Side-chain changes in a minibinder against a Fusobacterium thioesterase family protein

The site on this thioesterase family protein from Fusobacterium poses a mixed chemical problem: a binder must contend with the backbone of an exposed strand, nonpolar patches on the neighboring helices, and side chains of both charges. Nothing here is measured in a laboratory, as all structures and outcomes are computed.

Target sequence: MKDGLKEGMKLTHTKIVGSEETAAKIASGTLEVYGTPYLVAFMEKTSLDIVAPFLDENESTVGIAMNMKHLRANKVGDEISCESTLVKIEGRKLTFEVKAMYKDIVIGEGVHERFVIDVNKFLSKLN

Starting minibinder, 76 residues: SDFPDGVEVTVTSLTRPRDDDDGDGLRVTMTVRVADFDPDPDDDEDDDEDIERLVAAYRAFRAALRLIAELEARLS

In silico complex, binder last:
Amino acid sequence: MKDGLKEGMKLTHTKIVGSEETAAKIASGTLEVYGTPYLVAFMEKTSLDIVAPFLDENESTVGIAMNMKHLRANKVGDEISCESTLVKIEGRKLTFEVKAMYKDIVIGEGVHERFVIDVNKFLSKLN
Amino acid sequence: SDFPDGVEVTVTSLTRPRDDDDGDGLRVTMTVRVADFDPDPDDDEDDDEDIERLVAAYRAFRAALRLIAELEARLS
């Protein structure tokens, strides 16, 4: 990894809930609300983007833990945000606190862990 | 449904409020964790085993998301 990654670094992403991101699209349900797996992915993306500028060419991160709550439903077209804070660096293990918002309402929150990997080594074992 | 050794997956709650009340609460709690994953940065001989554990964690994490999606759809 490059120098300069520090505990306390933050990033906020904003997005519009898409029609392909609903619980109904995941399965044959009828309710058009933002699916929890997509909120998790949004939390992951916000977290990994803090670290990305400090990764070497051959490096990436993988998620190894997520402890989160999805507290409020959102409809297609809602504008939501996620803030991730890098709160702990333990060698290649990185811990993030994540909070997702809709207007002034917390819609989700949690703790996420990622691990820095060598891409070629990881891919060589993935199959 | 099966997870590798040393990987813990918990889905604690997939409920909607039944009370007539405070709006449209949703309650999903997800925990996925690779138990006891603490690789020695100086242990070159265990690099391949550590990578295999990371791959297993990645697969378990994705599988847990799939399970949550299926359960969530059934609640709607």

The binder meets the site with its second strand, its helix and nearby loops. Each variant is compared with the parent sequence, meaning the best design up to that point. Target residues are labeled as such, and all others belong to the binder.

Leu65Met + Ile68Arg alters two helix residues that lie against target Pro37, with Leu65 also reaching target Val40 and Ile68 target Thr36. The pair makes for a worse predicted binder. No reliable pose emerges, so it is only an inference that arginine's charge suits this largely nonpolar patch poorly.

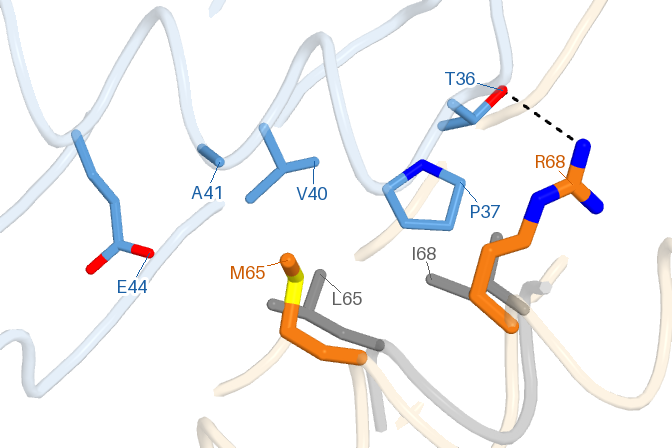
Leu65Met + Ile68Arg near target Thr36, Pro37 and Val40, with old side chains gray, new ones orange and target residues blue. Here and below, any dashes link polar atoms that lie close in one sampled model; a bond that most other predictions lack is treated as absent in the text.

Leu54Lys + Arg59Gly replaces a leucine resting on target Phe115 and an arginine hydrogen-bonded to the backbone of target Leu126. The binder is expected to bind less avidly. Its placement becomes uncertain; a charge beside the aromatic ring or a helix loosened by glycine could be responsible.

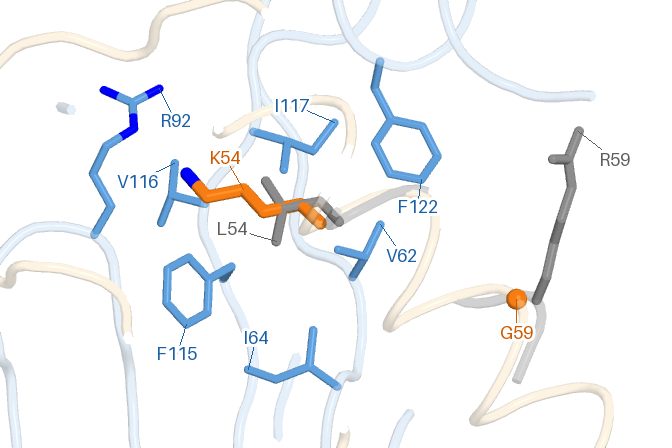
Leu54Lys + Arg59Gly with target Ile64, Phe115 and Phe122.

Consider Glu52Asp + Arg62Glu, at residues that form salt bridges with target Lys125 and Glu44, respectively. Predicted affinity is about that of the parent sequence. Asp52 keeps its bridge while Glu62 has no lasting contact, suggesting that the Arg62 bridge is dispensable.

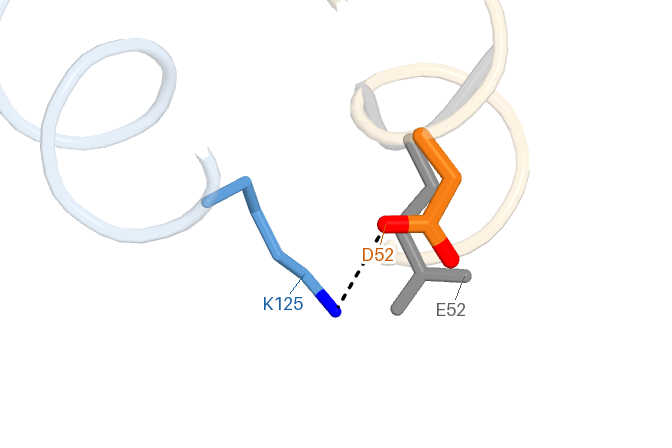
Glu52Asp beside target Lys125.

Leu26Glu + Phe61Glu changes a loop residue on target His70 and a helix residue on target Val40, Glu44, Ala65 and Met66. Modelled binding hardly changes. Glu26 shifts to target Lys69, and Glu61 trades the ring's packing for a place near the like-charged target Glu44. The contacts do not explain this tolerance.

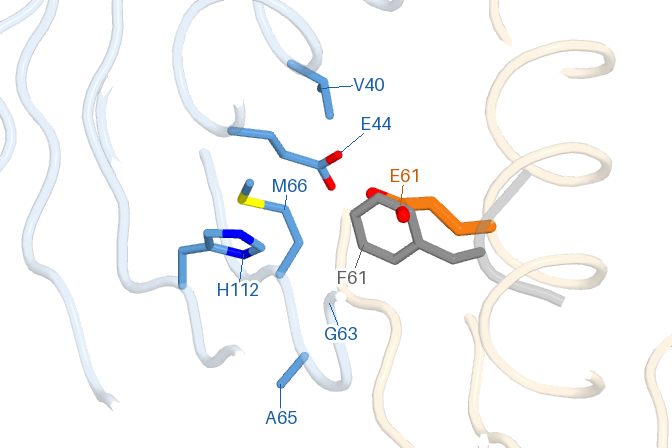
Phe61Glu among target Val40, Glu44, Ala65 and Met66.

Leu65Ile + Ala73Ser alters the leucine on target Pro37 and Val40 and an alanine on target Ala27. The result is an essentially unchanged binder in the prediction. Ser73 only grazes target Ile26, while Ile65 retains both partners, probably because it matches leucine in size and nonpolar character.

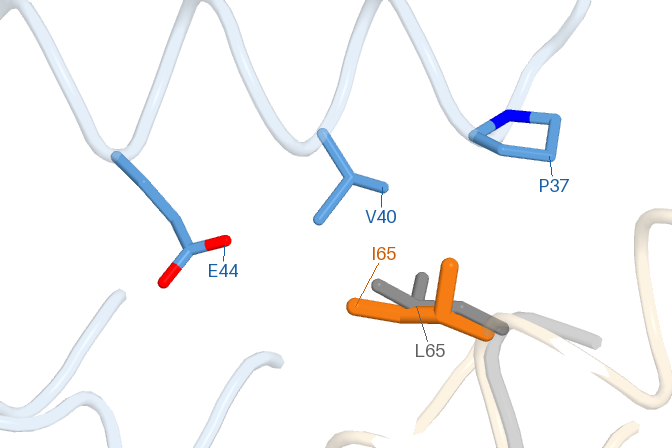
Leu65Ile with target Pro37, Val40 and Glu44.

Arg27Ser + Arg33Asn removes two strand arginines, the first brushing target His70 and the second bridging to target Glu113 near target Lys93. The binder is expected to bind much as before. Ser27 makes only marginal contact and Asn33 none that persists, so a lost attraction may be offset by relief from repulsion.

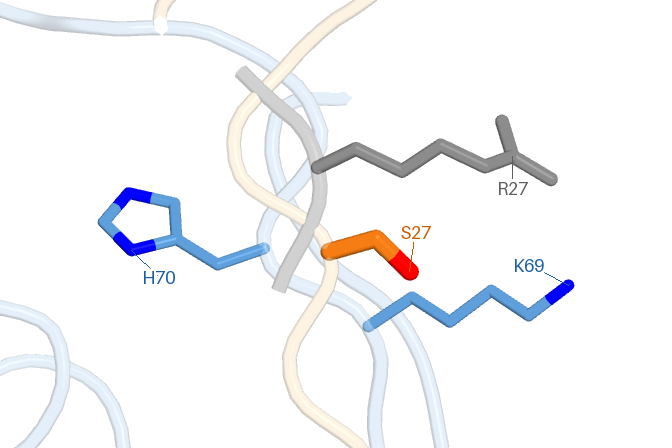
Arg27Ser beside target Lys69 and His70.

Consider Val28Ala + Ile51Trp. Strand residue Val28 touches target Thr36 and pairs with the backbone of target His70, while helix residue Ile51 lies on target Lys121 and Lys125. Predicted affinity rises, and this variant becomes the parent sequence. Ala28 preserves its contacts, Trp51 additionally reaches target Phe122, and Asp46 gains a salt bridge to target Lys121 as Glu52 loses its own. The broad indole plausibly improves packing, although neither mutation is tested alone.

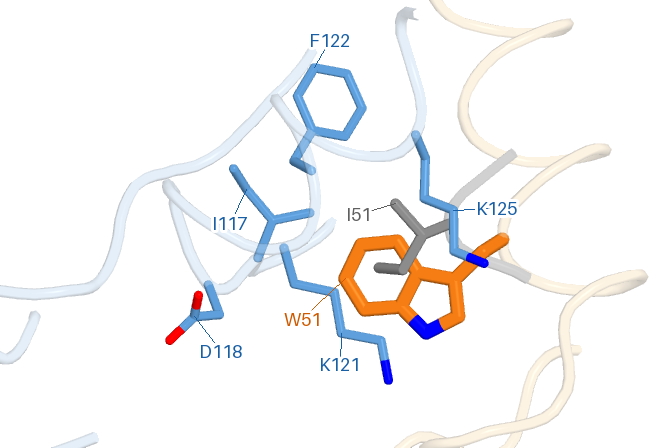
Ile51Trp with target Lys121, Phe122 and Lys125.

Met30Trp + Ile68Leu changes the isoleucine on target Thr36 and Pro37 and a strand methionine that contacts target Met66 and Met68, pairing with the latter's backbone. It hurts predicted binding. Leu68 keeps both partners, but Trp30 retains only packing against target Met68, without the hydrogen bond. The rigid ring may be too bulky for close strand pairing.

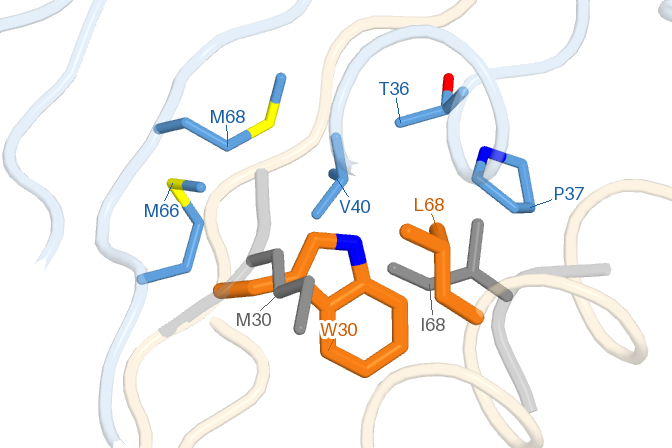
Met30Trp + Ile68Leu with target Thr36, Pro37, Met66 and Met68.

Arg27Leu + Arg59Gln replaces the arginine bonded to target Leu126, along with Arg27, which now pairs with the backbone of target His70 and runs along target Leu71, Arg72 and Ala73. The predicted binder is about as good as its parent. Leu27 reproduces those contacts and Gln59 only skims its partner, so neither charge appears necessary.

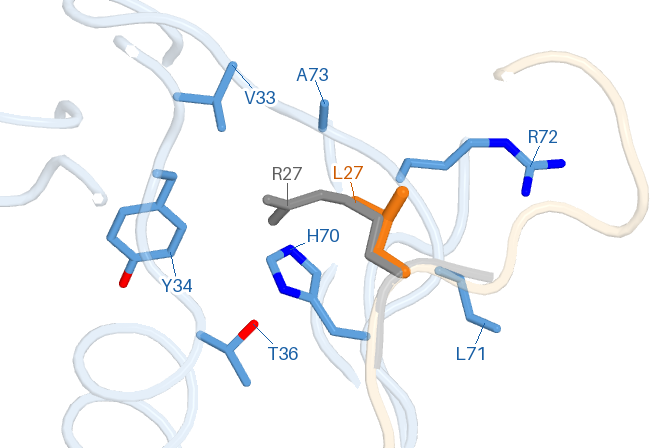
Arg27Leu along target His70, Leu71, Arg72 and Ala73.

Pro39Glu + Phe61Glu replaces a loop proline on target Phe115 and the ring now lodged among target Glu44, Gly63, Ala65, Met66 and His112. Less avid binding is predicted. Glu39 scarcely reaches its partner, and Glu61 again faces target Glu44. Because Phe61Glu is tolerated in the earlier pairing, the cost may come from Pro39Glu or the changed parent sequence.

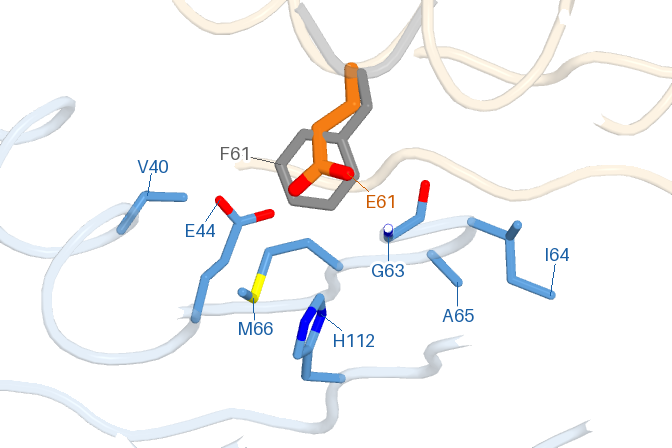
Phe61Glu among target Glu44, Gly63, Met66 and His112.

Consider Arg27Leu + Phe61Arg, affecting the arginine along target His70 to Ala73 and the same ring beside target Glu44. Computed affinity falls. Leu27 keeps its contacts, while Arg61 bridges to target Glu44, the ring's other contacts vanish and Arg62 loses its bridge. With Arg27Leu tolerated before, Arg61 is the likelier cause, perhaps by competing with its neighbor.

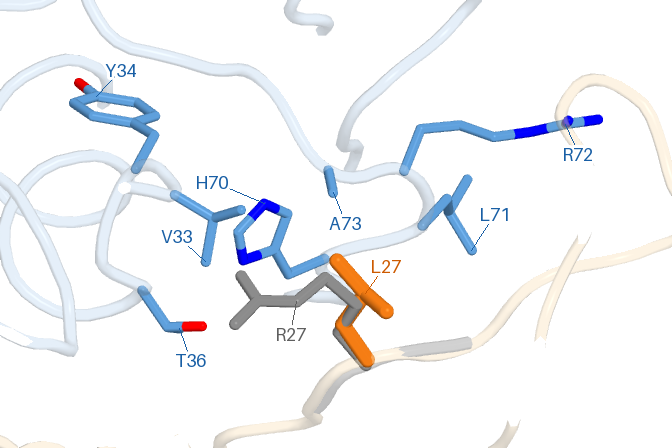
Arg27Leu with target Thr36 and His70 to Ala73.

Arg27His + Phe37Tyr changes the arginine paired with target His70 and a loop residue on target Ile64. Modelled binding suffers. His27 loses the backbone bond and touches only target Leu71, while Tyr37 lies on target Phe115 instead. Either frayed strand pairing or the shifted ring could account for this.

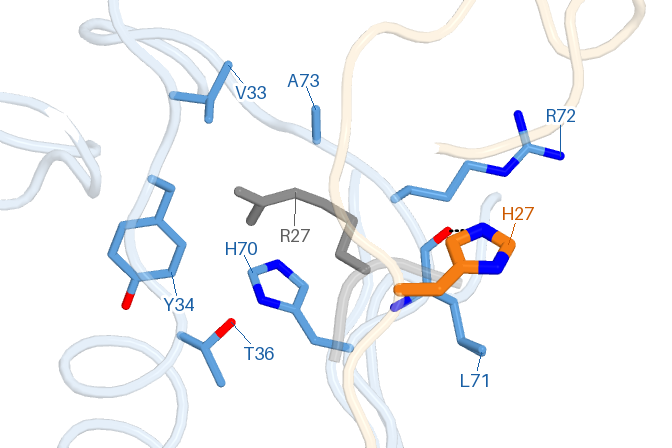
Arg27His along target His70, Leu71, Arg72 and Ala73.

Asp46Ser + Leu65His replaces the loop aspartate bridging to target Lys121 and the leucine on target Pro37 and Val40. It makes for a poorer predicted binder. Ser46 loses the bridge, while His65 keeps the packing and hydrogen-bonds to the backbone of target Pro37. That bond may not repay the cost of burying a polar ring, though Ser46 could contribute too.

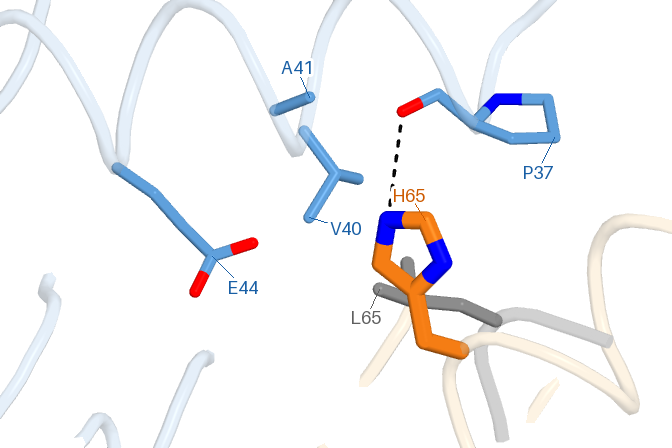
Leu65His with target Pro37, Val40 and Ala41.

Val34Met + Arg59Asn alters a strand valine that grazes target Ile64 and the arginine bonded to target Leu126. The binder is expected to bind about as avidly as before. Neither new residue holds a lasting contact, which suggests that both positions are peripheral.

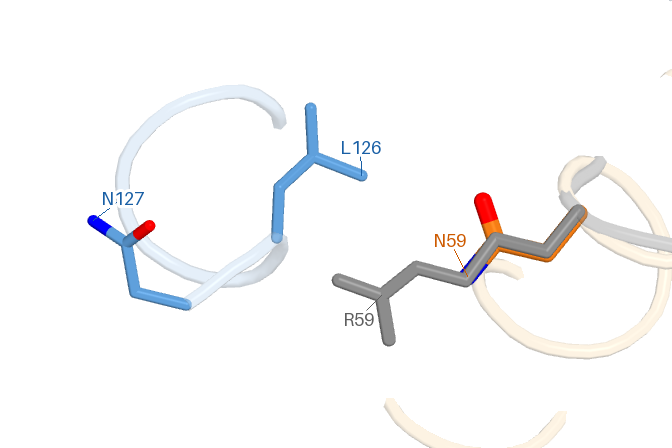
Arg59Asn near target Leu126 and Asn127.

Consider Ala28Ile + Trp51His, at the alanine contacting target Thr36 and His70 and the indole spanning target Lys121, Phe122 and Lys125. Predicted affinity drops. Ile28 keeps the strand contacts, but His51 misses target Phe122. Of the residues tried at position 51, only tryptophan reaches that ring, supporting a role for its size, although a preference for a small residue at 28 fits equally well.

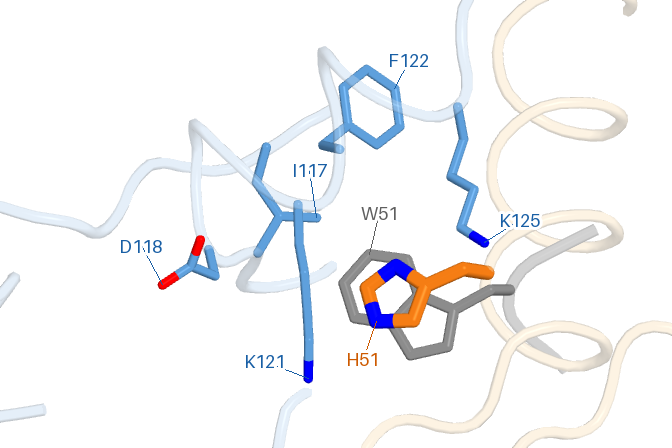
Trp51His with target Lys121, Phe122 and Lys125.

Asp21Glu + Asp46Pro changes two loop aspartates, the first without a stable target contact and the second bridging to target Lys121. It helps predicted binding, and both mutations pass into the parent sequence. Glu21 remains unengaged, Pro46 and Phe37 settle on target Phe115, and Asp44 gains a backbone hydrogen bond to target Arg92. Proline may stiffen the loop in a shape whose packing outweighs the salt bridges lost at positions 46 and 48, but its effect is not isolated.

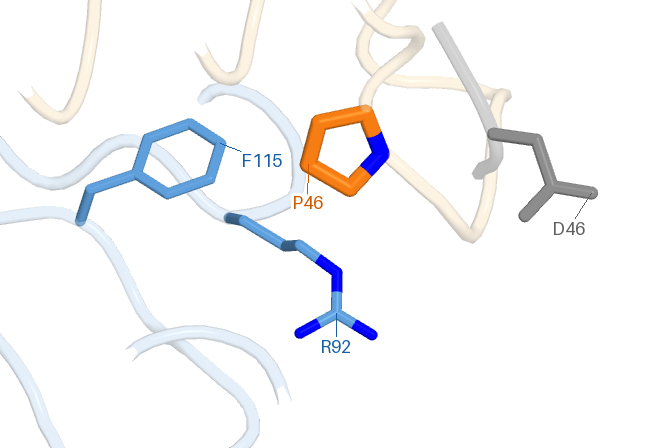
Asp46Pro near target Arg92 and Phe115, with the old binder laid onto the new pose.

Arg33Met + Glu72Ser replaces an arginine now skimming target Ile64 and Ala65 and a helix glutamate hydrogen-bonded to both the backbone and side chain of target Thr36. The result is a far worse predicted binder. Met33 stays marginal, whereas Ser72 loses contact. Since position 33 tolerates asparagine earlier, the likely cause is that serine is too short to make the glutamate's bonds.

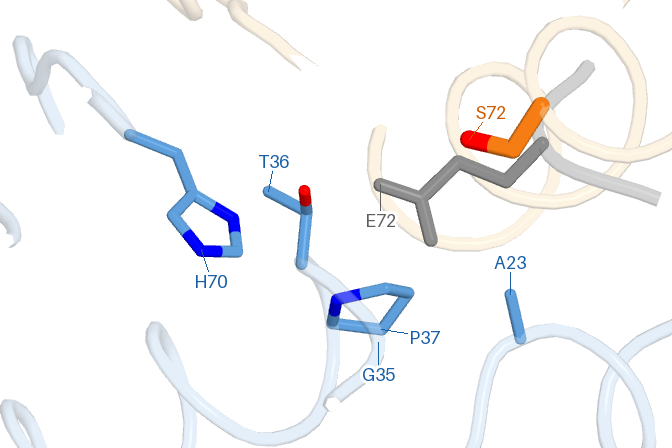
Glu72Ser with target Ala23, Gly35 and Thr36.

Leu26Pro + Ala57Gly changes a loop leucine now on target Lys69 and a helix alanine on target Ile64. The binder is expected to bind more avidly, and both mutations are carried forward. Pro26 keeps its partner and Gly57 only brushes target Gly63 and Ile64. Elsewhere, Val32 gains target Ala65 and Phe37 gains target Lys93, while Arg27 and Val55 lose some packing. Proline may brace the strand entrance, or glycine may allow a closer approach.

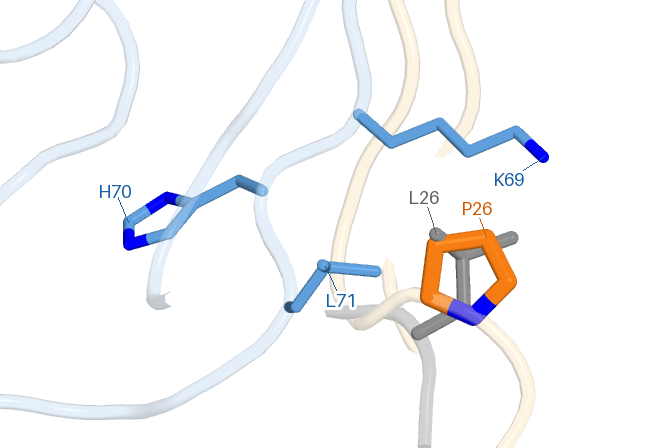
Leu26Pro beside target Lys69, His70 and Leu71.

Consider Pro41Tyr + Glu72Lys, at a loop proline on target Glu90 and the glutamate bonded to target Thr36. Predicted affinity falls sharply. No dependable pose is obtained, but lysine cannot accept hydrogen bonds as a carboxylate does, which would fit the result with serine. Tyr41 may add to the loss.

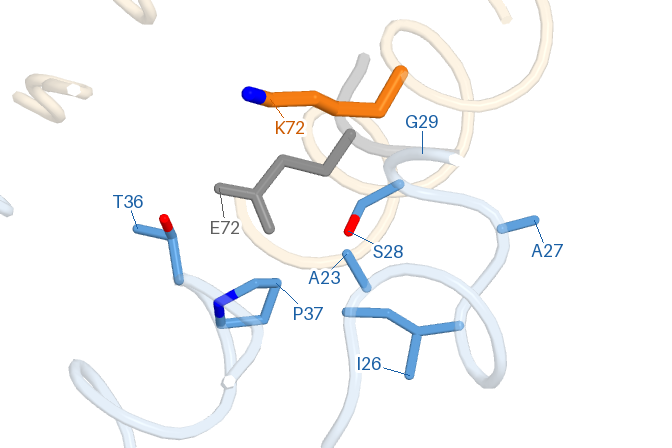
Glu72Lys with target Ala23, Ile26 and Thr36.

The best design combines Asp21Glu + Leu26Pro + Val28Ala + Asp46Pro + Ile51Trp + Ala57Gly. It has a confidently modelled interface and is predicted to bind far better than the starting design.

Final sequence: SDFPDGVEVTVTSLTRPRDDEDGDGPRATMTVRVADFDPDPDDDEPDDEDWERLVAGYRAFRAALRLIAELEARLS

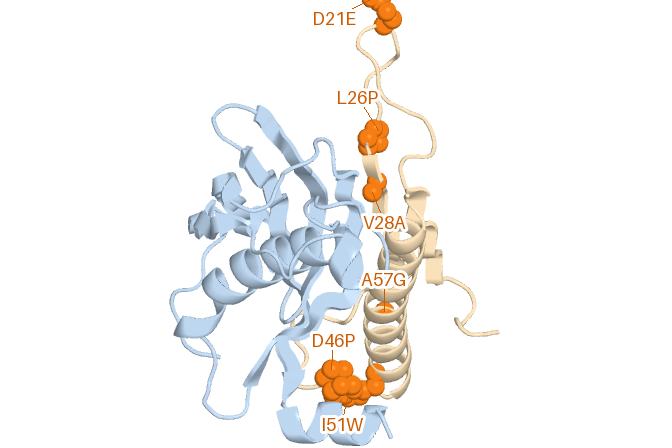
The final complex, with the target pale blue, the binder pale orange and side chains that differ from the start as orange spheres.

The predictions favor a binder that places glutamate at position 72 against target Thr36, since both of the largest losses involve replacing it. They also favor backbone pairing from positions 27, 28, 30 and 32 to target His70, Met68 and Met66, with arginine or leucine at 27, alanine at 28 and flexible methionine at 30. Along the helix, the preferred pattern is a large aromatic at 51 reaching target Phe122, leucine at 54 on target Phe115, and branched nonpolar residues at 65 and 68 over target Pro37. Phe37, Pro39 and Pro46 also cover target Phe115, and Pro26 with Gly57 is favored as a pair. Phenylalanine remains the choice at 61, on mixed evidence.

Positions 33, 52, 59 and 62 appear more forgiving. Because mutations come in pairs, individual assignments remain inferences, but the predictions argue against serine or lysine at 72, a bulky ring at 30, histidine at 27, 51 or 65, and charged side chains at the nonpolar contacts made by 39, 54 and 68.